Side-chain swaps in a minibinder against a PIN family toxin

The target is the PIN family toxin component of a toxin-antitoxin system from Burkholderiales.

Target sequence: MTPLPHDPPPAEAGEANPPPDPAPLRAVIDTQLLLDWLVFDEPAAAPWVQALIAGRLRWLASPWMQQECERTLRRSVLQRWSPDPQRVAQAWSIWAELHAEAPPQPRLRSRDPDDQAFLDLALACGADALLTRDRDLLVLRKRAAALGLWIGPPQQHPALRDAARP

Starting minibinder sequence: QSEAQIALRQFVLKMARERGDPGLMKKFGKLIDKAKSDKKFQKIVEDLLLNKTPEEVLAALTKLAAQ

Structure prediction before any mutation:
């Protein structure tokens, strides 16, 4: 005889949402920096990689960028560093946030067509940053900043440069 | 393409650390920049890194930097 229907379950305040974190930095990351992390084991990568693992940095990417990274790993000249394709694939699977390819963005143009995909995605997604040390991208810093996009190496970004310190 | 540049930069960085000579990055900076888009130079860099000892690569880079 129980009242059959009713009570939609109340919204449970104890649902296991984690505490709110500060908004993460949303960044597009160029291929050279990924290789610093995954192939060269560069100590300078540690602060931004720690930020990524901690959820303070979100890595925005596209399938084209993943394919470019994979093509680069297969080049014979890089075999001196013994790249591990499984390690790289696992990092992409766990940490990359994949987005559809961005349409061309006329507001910022690189001299190098291969760099353009990074700019296109950063602008289309409204990314906070494009992390790079590539001079063809760095020359765009002031114009990008006017559009809300920070361009530069991660050690120069205030949110990333001391991430390895408590 | 930029693979030659990536490899050349990393080679020079490794040599600078192993030899305690941070000036090598500056000394070869223009060659590293050239390796981004100069197809003939990319091939030269690739042949050096694949076929030569670190000492031979440094010697070749020094000669090329003088040109």
């Amino acid at each position: 005889m129980t009242p059959l229907p009713h009570d939609p379950p109340p919204a449970e305040a104890g649902e296991a949402n984690p505490p709110p974190d500060p908004a993460p930095l949303r960044a597009v990351i160029d291929t050279q920096l990924l290789l610093d992390w995954l192939v060269f084991d560069e100590p300078a990568a540690a602060p931004w990689v720690q930020a990524l693992i901690a959820g303070r940095l979100r890595w925005l990417a596209s399938p084209w960028m993943q394919q470019e990274c994979e093509r680069t790993l297969r080049r014979s000249v890089l075999q001196r560093w013994s790249p591990d394709p499984q390690r790289v694939a696992q990092a992409w699977s766990i940490w990359a946030e994949l987005h559809a390819e961005a349409p061309p963005q006329p507001r910022l143009r690189s001299r190098d067509p291969d760099d353009q995909a990074f700019l296109d995605l950063a602008l289309a997604c409204g990314a906070d940053a494009l992390l790079t040390r590539d001079r063809d991208l760095l020359v765009l810093r002031k114009r990008a900043a006017a559009l809300g996009l920070w361009i530069g190496p991660p050690q120069q970004h205030p949110a990333l440069r001391d991430a390895a310190r408590p | 393409q930029s693979e030659a540049q990536i490899a050349l930069r990393q080679f020079v960085l490794k040599m600078a650390r192993e030899r305690g000579d941070p000036g090598l990055m500056k000394k070869f900076g223009k060659l590293i920049d050239k390796a981004k888009s100069d197809k003939k130079f990319q091939k030269i860099v690739e042949d050096l890194l694949l076929n030569k000892t670190p000492e031979e690569v440094l010697a070749a880079l020094t000669k090329l930097a003088a040109q």

All the structures and binding effects described here are computed predictions, not laboratory measurements.

Introducing Ala7Val into the binder's first helix lowers its predicted affinity for the target. Ala7 rests against the target's Val77 and Trp81, and with valine there the binder can no longer be placed with confidence. The space may be too tight for a branched side chain, and valine also suits a helix less well. The starting sequence remains the working design.

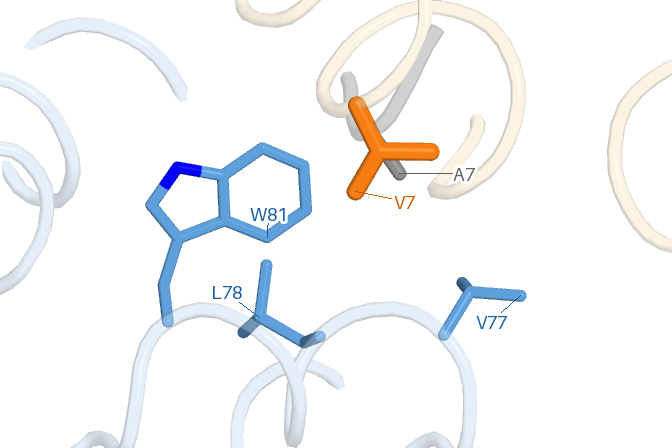
Ala7Val, with the old side chain in gray, the new one in orange, and target residues Val77, Leu78 and Trp81 in blue. The close-ups each come from a single predicted structure, whose polar contacts are dashed; the discussion ignores those that don't recur across predictions.

The Lys36Glu variant's affinity is estimated to be lower than that of the working design. Lys36, on the binder's second helix, forms salt bridges with the target's Asp112, Asp115, Asp134 and Asp136. The variant has no reliable bound model, probably because glutamate would bring a negative charge into this acidic cluster. Lys36 stays.

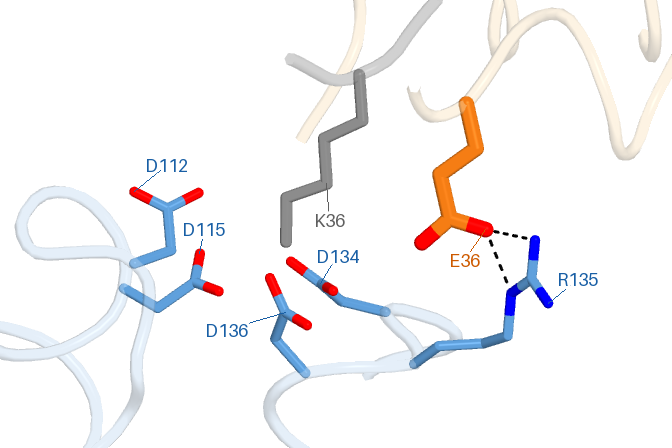
Lys36Glu beside target residues Asp112, Asp115, Asp134, Arg135 and Asp136.

If Glu3Leu is made in the first helix, the binder is expected to bind far better. Glu3 lies against the target's Thr72 and Arg75. Leucine keeps those contacts and also reaches Val77 and Leu78, a greasy patch that likely suits it better than a charged group. The wider interface shifts too: the binder's Phe11 now meets the target's Arg80, while the binder's Lys36 lets go of Asp112. This becomes the working design.

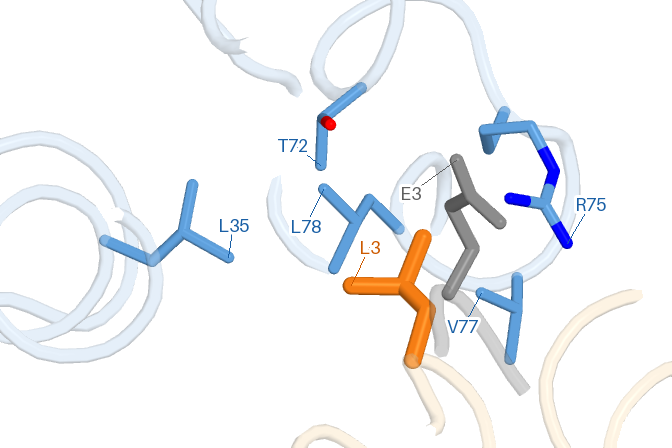
Glu3Leu among target residues Leu35, Thr72, Arg75, Val77 and Leu78.

Introducing Gln10Gly into the first helix sharply lowers predicted affinity. Gln10 touches the target's Phe40 and hydrogen bonds to Glu42, and with glycine the binder's placement becomes uncertain. Losing the side chain and loosening the helix may be more than the interface can absorb in this design. The swap is dropped.

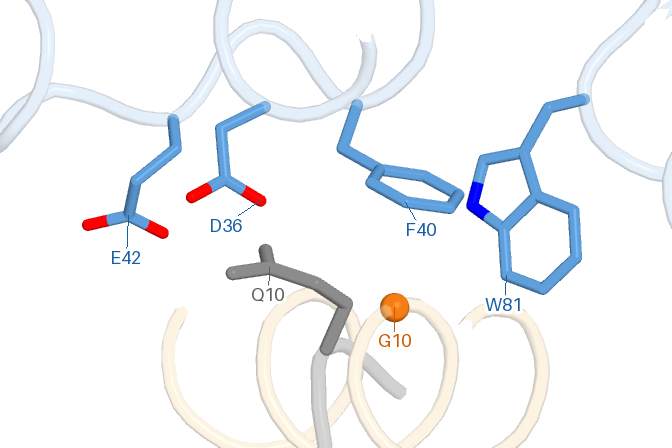
Gln10Gly with target residues Asp36, Phe40, Glu42 and Trp81.

The Gln1His variant's affinity is estimated to be close to that of the working design. Gln1, at the binder's N-terminal end, only grazes the target. Histidine hydrogen bonds to the target's Asp30, Asp115 and Asp134 and adds a backbone hydrogen bond with Asp112. Histidine is usually uncharged, so these bonds may do little more than replace those the aspartates make with water. It is not carried forward.

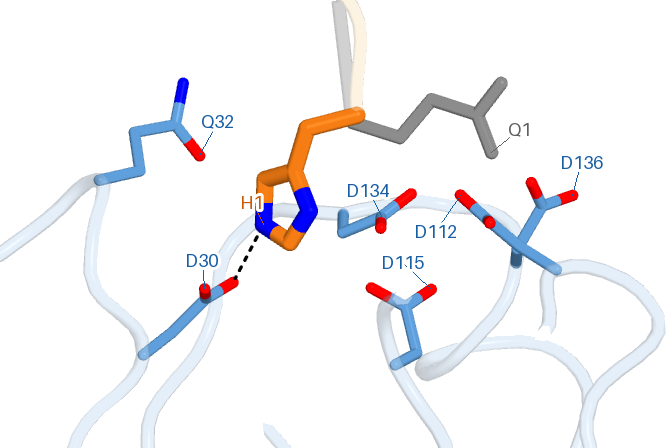
Gln1His near target residues Asp30, Asp112, Asp115 and Asp134.

If Gln1Arg is made, the binder is predicted to bind better. Arginine forms salt bridges with the target's Asp30, Glu68 and Asp115, makes a backbone hydrogen bond with Asp112, and leans on Phe118. Since histidine reaches the same acidic region without a clear benefit, the full positive charge is a likely source of the gain. Arg1 joins Leu3 in the working design.

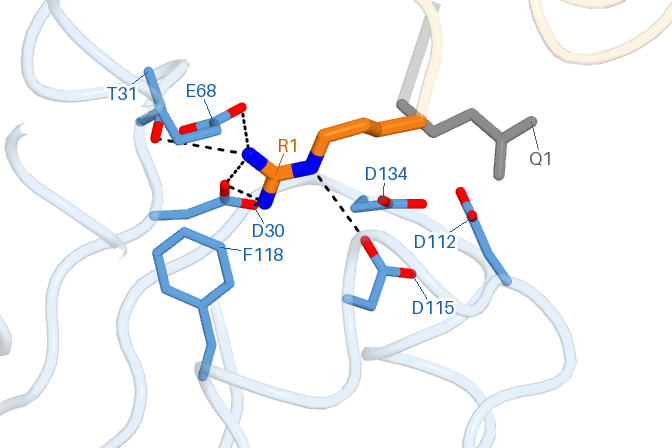
Gln1Arg with target residues Asp30, Glu68, Asp112, Asp115 and Phe118.

Introducing Leu49Phe into the third helix leaves predicted affinity about where it is. Both residues touch the target's Val77 and make a backbone hydrogen bond to Arg80. The ring also reaches Trp81, while the binder's Phe11 loses contact with Arg80. Either large hydrophobic side chain seems able to cover this surface, and Leu49 stays.

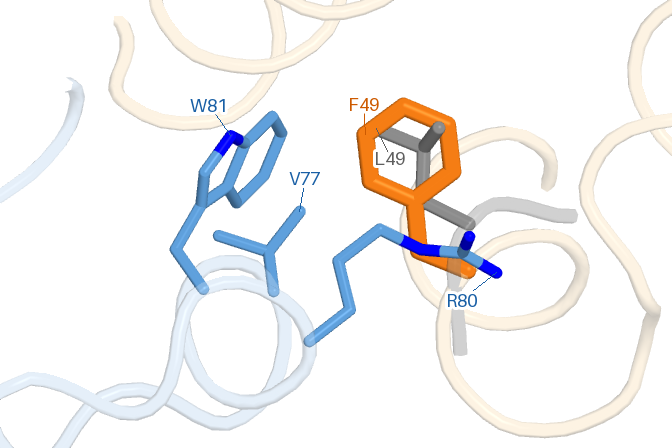
Leu49Phe beside target residues Val77, Arg80 and Trp81.

The Pro54Asp variant's affinity is estimated to be higher than that of the working design. Pro54, in the binder's fourth helix, hardly reaches the target's Arg80, whereas aspartate forms a salt bridge with it. The gain may come from placing a negative charge near that arginine, from relieving the backbone of a rigid proline, or from both. The working design now carries Arg1, Leu3 and Asp54.

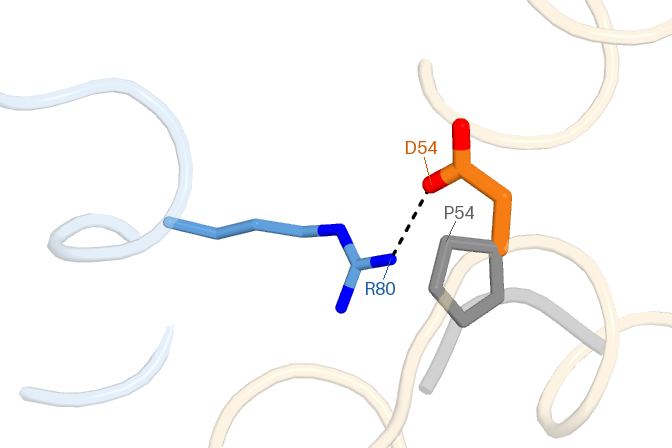
Pro54Asp next to the target's Arg80.

If Arg9His is made in the first helix, the binder is expected to bind worse. Arg9 lies against the target's Arg133 despite their like charges. Histidine makes no lasting contact with the target, and the binder's Asp33 loses its salt bridge to the target's Arg135. The long arginine's contact seems to be worth more than any repulsion costs, and Arg9 is kept.

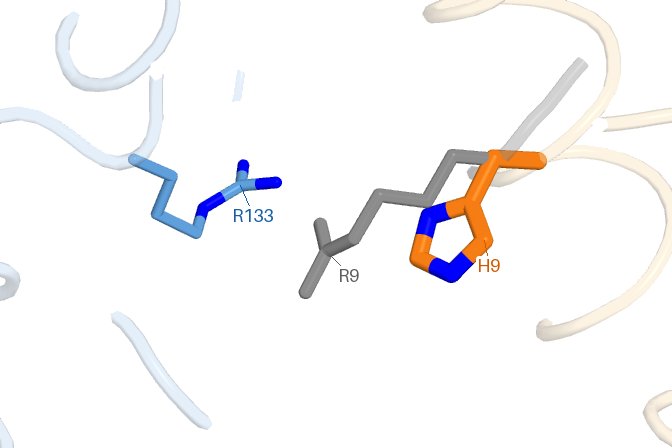
Arg9His next to the target's Arg133.

Introducing Phe11Tyr into the first helix keeps predicted affinity roughly level. Both rings rest on the target's Arg80 and Trp81, and tyrosine's extra hydroxyl finds no hydrogen bond partner on the target. Nearby, the binder's Ala7 picks up the target's Val77, and the side chain of the binder's Leu49 trades Arg80 for Trp81. Much the same surface appears to be covered either way, and Phe11 remains.

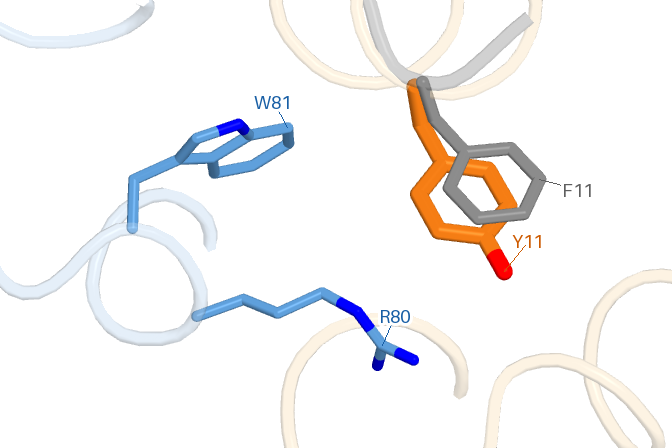
Phe11Tyr beside target residues Arg80 and Trp81.

The Gln10Gly variant, this time built with Arg1 and Asp54 in place, has an estimated affinity close to that of the working design. Glycine gives up the hydrogen bond to the target's Glu42 and only skims Phe40 and Trp81, while the binder's Leu13 settles against Glu42. The contrast with the earlier large loss suggests that Arg1, Asp54 or both anchor the binder well enough to make Gln10 dispensable. The cost of a swap can depend on the rest of the design. The working design keeps glutamine.

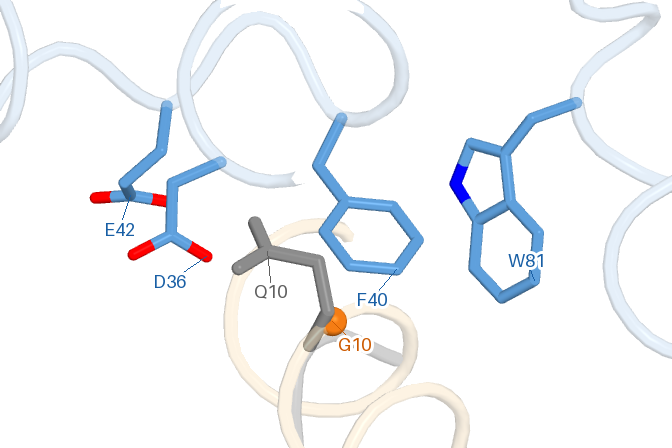
Gln10Gly among target residues Asp36, Phe40, Glu42 and Trp81.

If Gln10Asn is made, the binder is predicted to bind about equally well. Asparagine carries the same amide as glutamine on a side chain one carbon shorter. It still touches the target's Phe40, but its hydrogen bond goes to Trp81 in place of Glu42. With glycine also tolerated, this position seems to ask for little in the present design. Gln10 is retained.

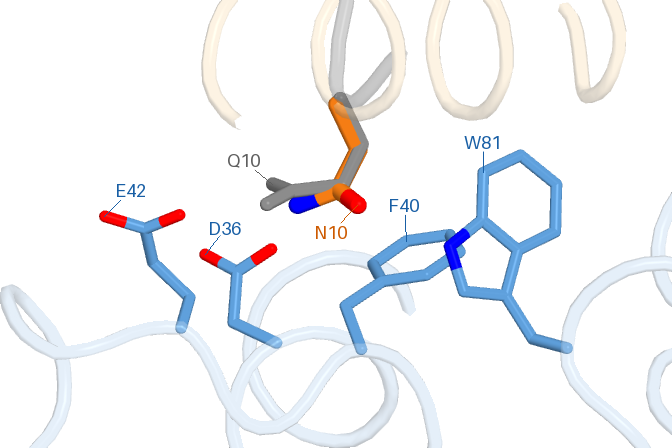
Gln10Asn with target residues Asp36, Phe40, Glu42 and Trp81.

Introducing Leu49Thr lowers the binder's predicted affinity. In the working design, Leu49 lies across the target's Val77 and Arg80. Threonine preserves the backbone hydrogen bond to Arg80 but loses both side-chain contacts. Elsewhere on the binder, Phe11 and Asp33 part from the target's Arg80 and Arg135 respectively, and Gln10 gains a hydrogen bond to the target's Asp36. A short, polar side chain probably covers this patch too poorly, and the swap is set aside.

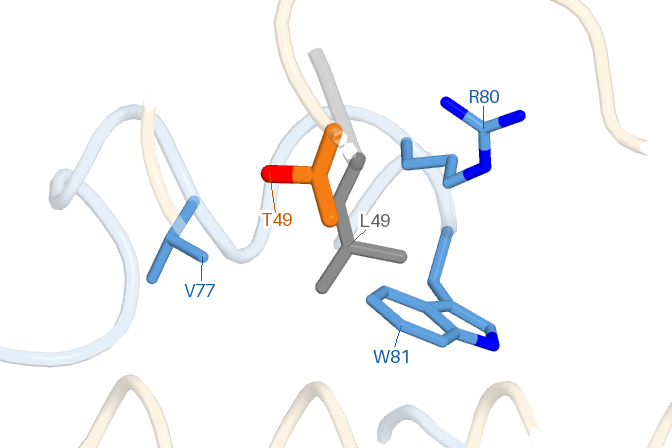
Leu49Thr near target residues Val77, Arg80 and Trp81.

The Asp54Glu variant's affinity is estimated to be similar to that of the working design. The longer glutamate only brushes the target's Arg80, without aspartate's salt bridge, and the side chain of the binder's Leu49 also slips off that arginine. The salt bridge itself therefore looks optional. What the two acids share, a negative charge in the vicinity and the absence of proline, may matter more. Asp54 stays.

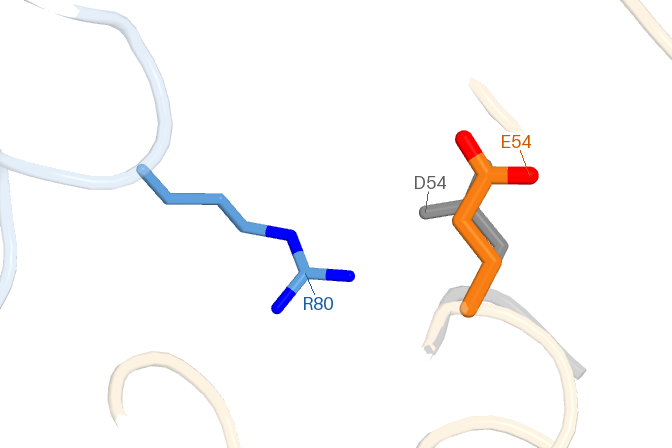
Asp54Glu next to the target's Arg80.

If Leu49Ala is made, the binder is expected to bind worse. Alanine still touches the target's Val77 and keeps the backbone hydrogen bond to Arg80, but neither its side chain nor the binder's Phe11 rests on that arginine any longer. Every residue tried at position 49 makes the backbone bond, so the likelier distinction is bulk: leucine and phenylalanine supply hydrophobic surface that threonine and alanine lack. The working design keeps Leu49.

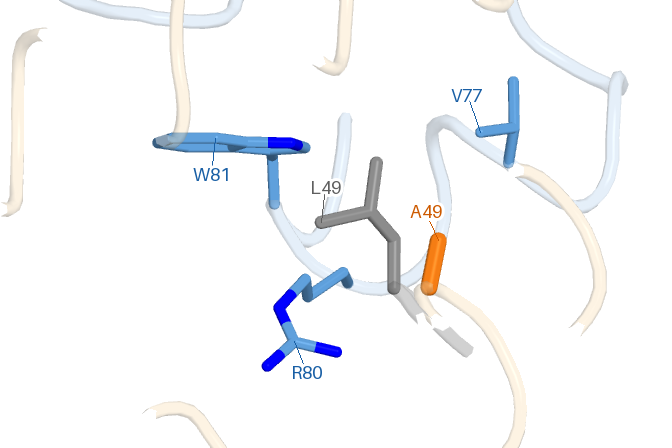
Leu49Ala with target residues Val77, Arg80 and Trp81.

Introducing Phe11Gln makes little difference to predicted affinity. Phenylalanine lies against the target's Arg80 and Trp81, whereas glutamine hydrogen bonds to the first and stays in touch with the second. The binder's Gln10 also gains a hydrogen bond to the target's Asp36. Polar contacts may stand in for those of the ring, so an aromatic residue does not appear necessary here. The swap is not carried forward.

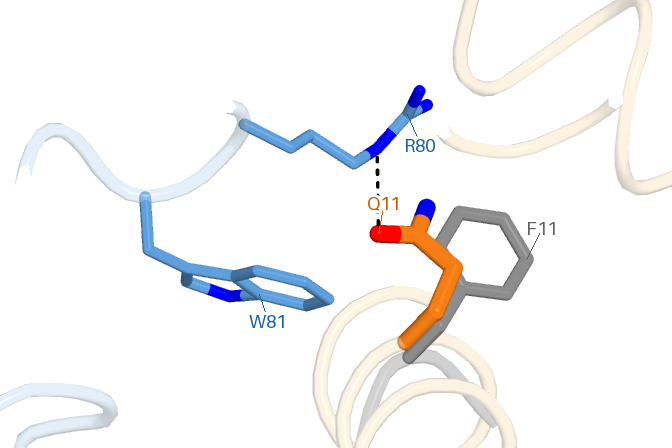
Phe11Gln beside target residues Arg80 and Trp81.

The Arg1Leu variant's affinity is estimated to fall below that of the working design. Arg1 here forms salt bridges with the target's Asp30 and Asp115, along with its contacts to Asp112 and Phe118. Leucine exchanges these for a contact with the target's Thr31 and a backbone hydrogen bond to Asp114. Like glutamine and histidine, it does less well than arginine, which supports the idea that this acidic site rewards a positive charge. Arg1 is kept.

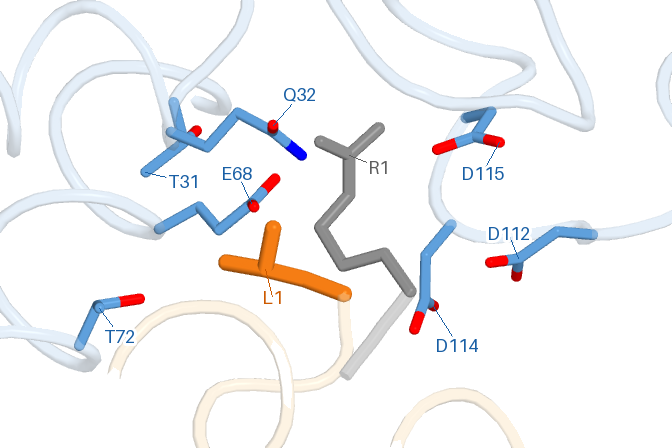
Arg1Leu among target residues Thr31, Glu68, Asp112, Asp114 and Asp115.

If Val57Ile is made in the fourth helix, the binder is predicted to bind about as well as before. Both side chains sit at the edge of the interface and scarcely reach the target's Arg80, so the extra carbon probably has little to rest against. The binder's Phe11 loses its contact with Arg80 at no evident cost. Val57 remains.

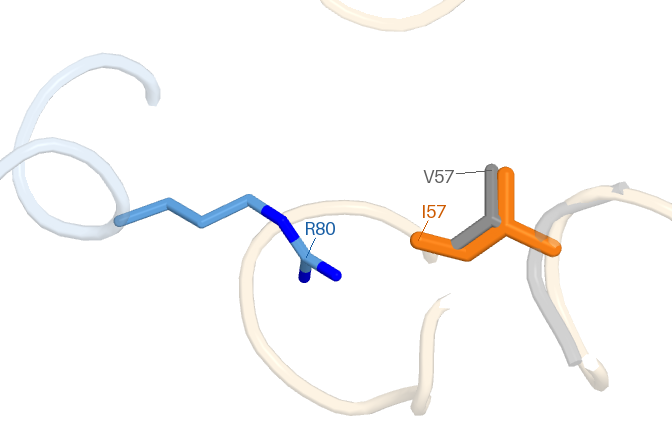
Val57Ile near the target's Arg80.

Introducing Leu13Met into the first helix lowers predicted affinity. Leucine and methionine both make only glancing contact with the target's Glu42, so their own contacts do not explain the result. Two neighbors on the binder do change: Arg9 leaves the target's Arg133, and Gln10 loses its hydrogen bond to Glu42. Leu13 may help hold this stretch of helix in position, and it stays.

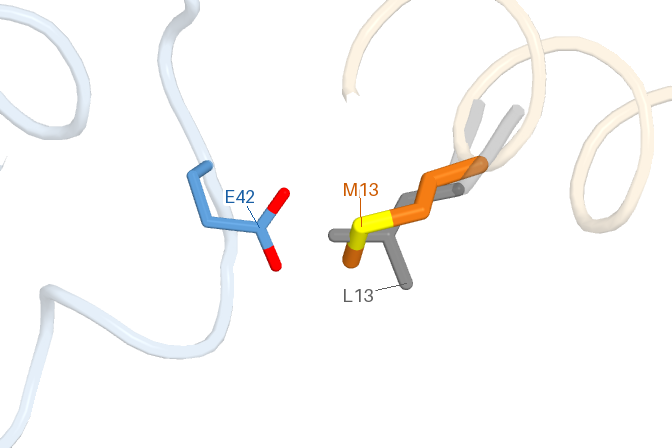
Leu13Met next to the target's Glu42.

The best design overall carries Gln1Arg, Glu3Leu and Pro54Asp. It is predicted to bind far better than the starting minibinder, and its interface is modelled with confidence.

Final minibinder sequence: RSLAQIALRQFVLKMARERGDPGLMKKFGKLIDKAKSDKKFQKIVEDLLLNKTDEEVLAALTKLAAQ

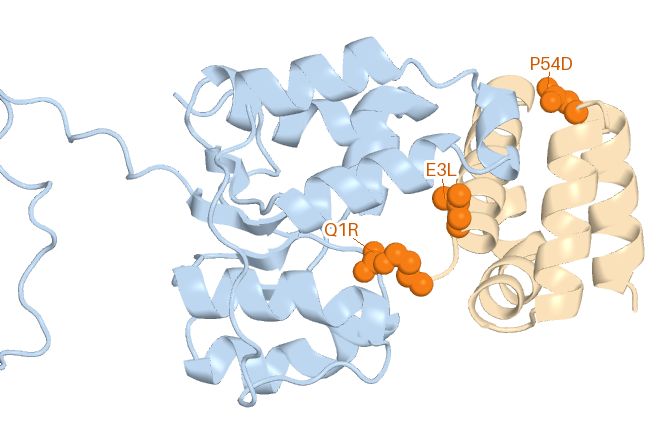
The whole final complex, with the target in pale blue, the binder in pale orange, and the side chains that differ from the start as orange spheres.

Taken together, the predictions favor a binder that covers the target's hydrophobic patch around Val77, Leu78 and Trp81 with side chains of suitable size. That means leucine in preference to glutamate at binder position 3, the largest gain in the series, a small alanine at position 7, and a bulky leucine or phenylalanine at position 49. They also favor positive charges facing the target's acidic residues, with the binder's Arg1 reaching Asp30 and Asp115 and its Lys36 reaching Asp134 and Asp136. Near the target's Arg80, either aspartate or glutamate serves at binder position 54. Arg9 and Leu13 in the first helix are each preferred to the one alternative tried.

Binder positions 11 and 57 tolerate the swaps tested, and position 10 tolerates even glycine once Arg1 and Asp54 are present. The choices that the predictions disfavor are valine at position 7, an acid at position 36, an uncharged residue at position 1, a small side chain at position 49, proline at position 54, and glycine at position 10 in a design with fewer anchors elsewhere.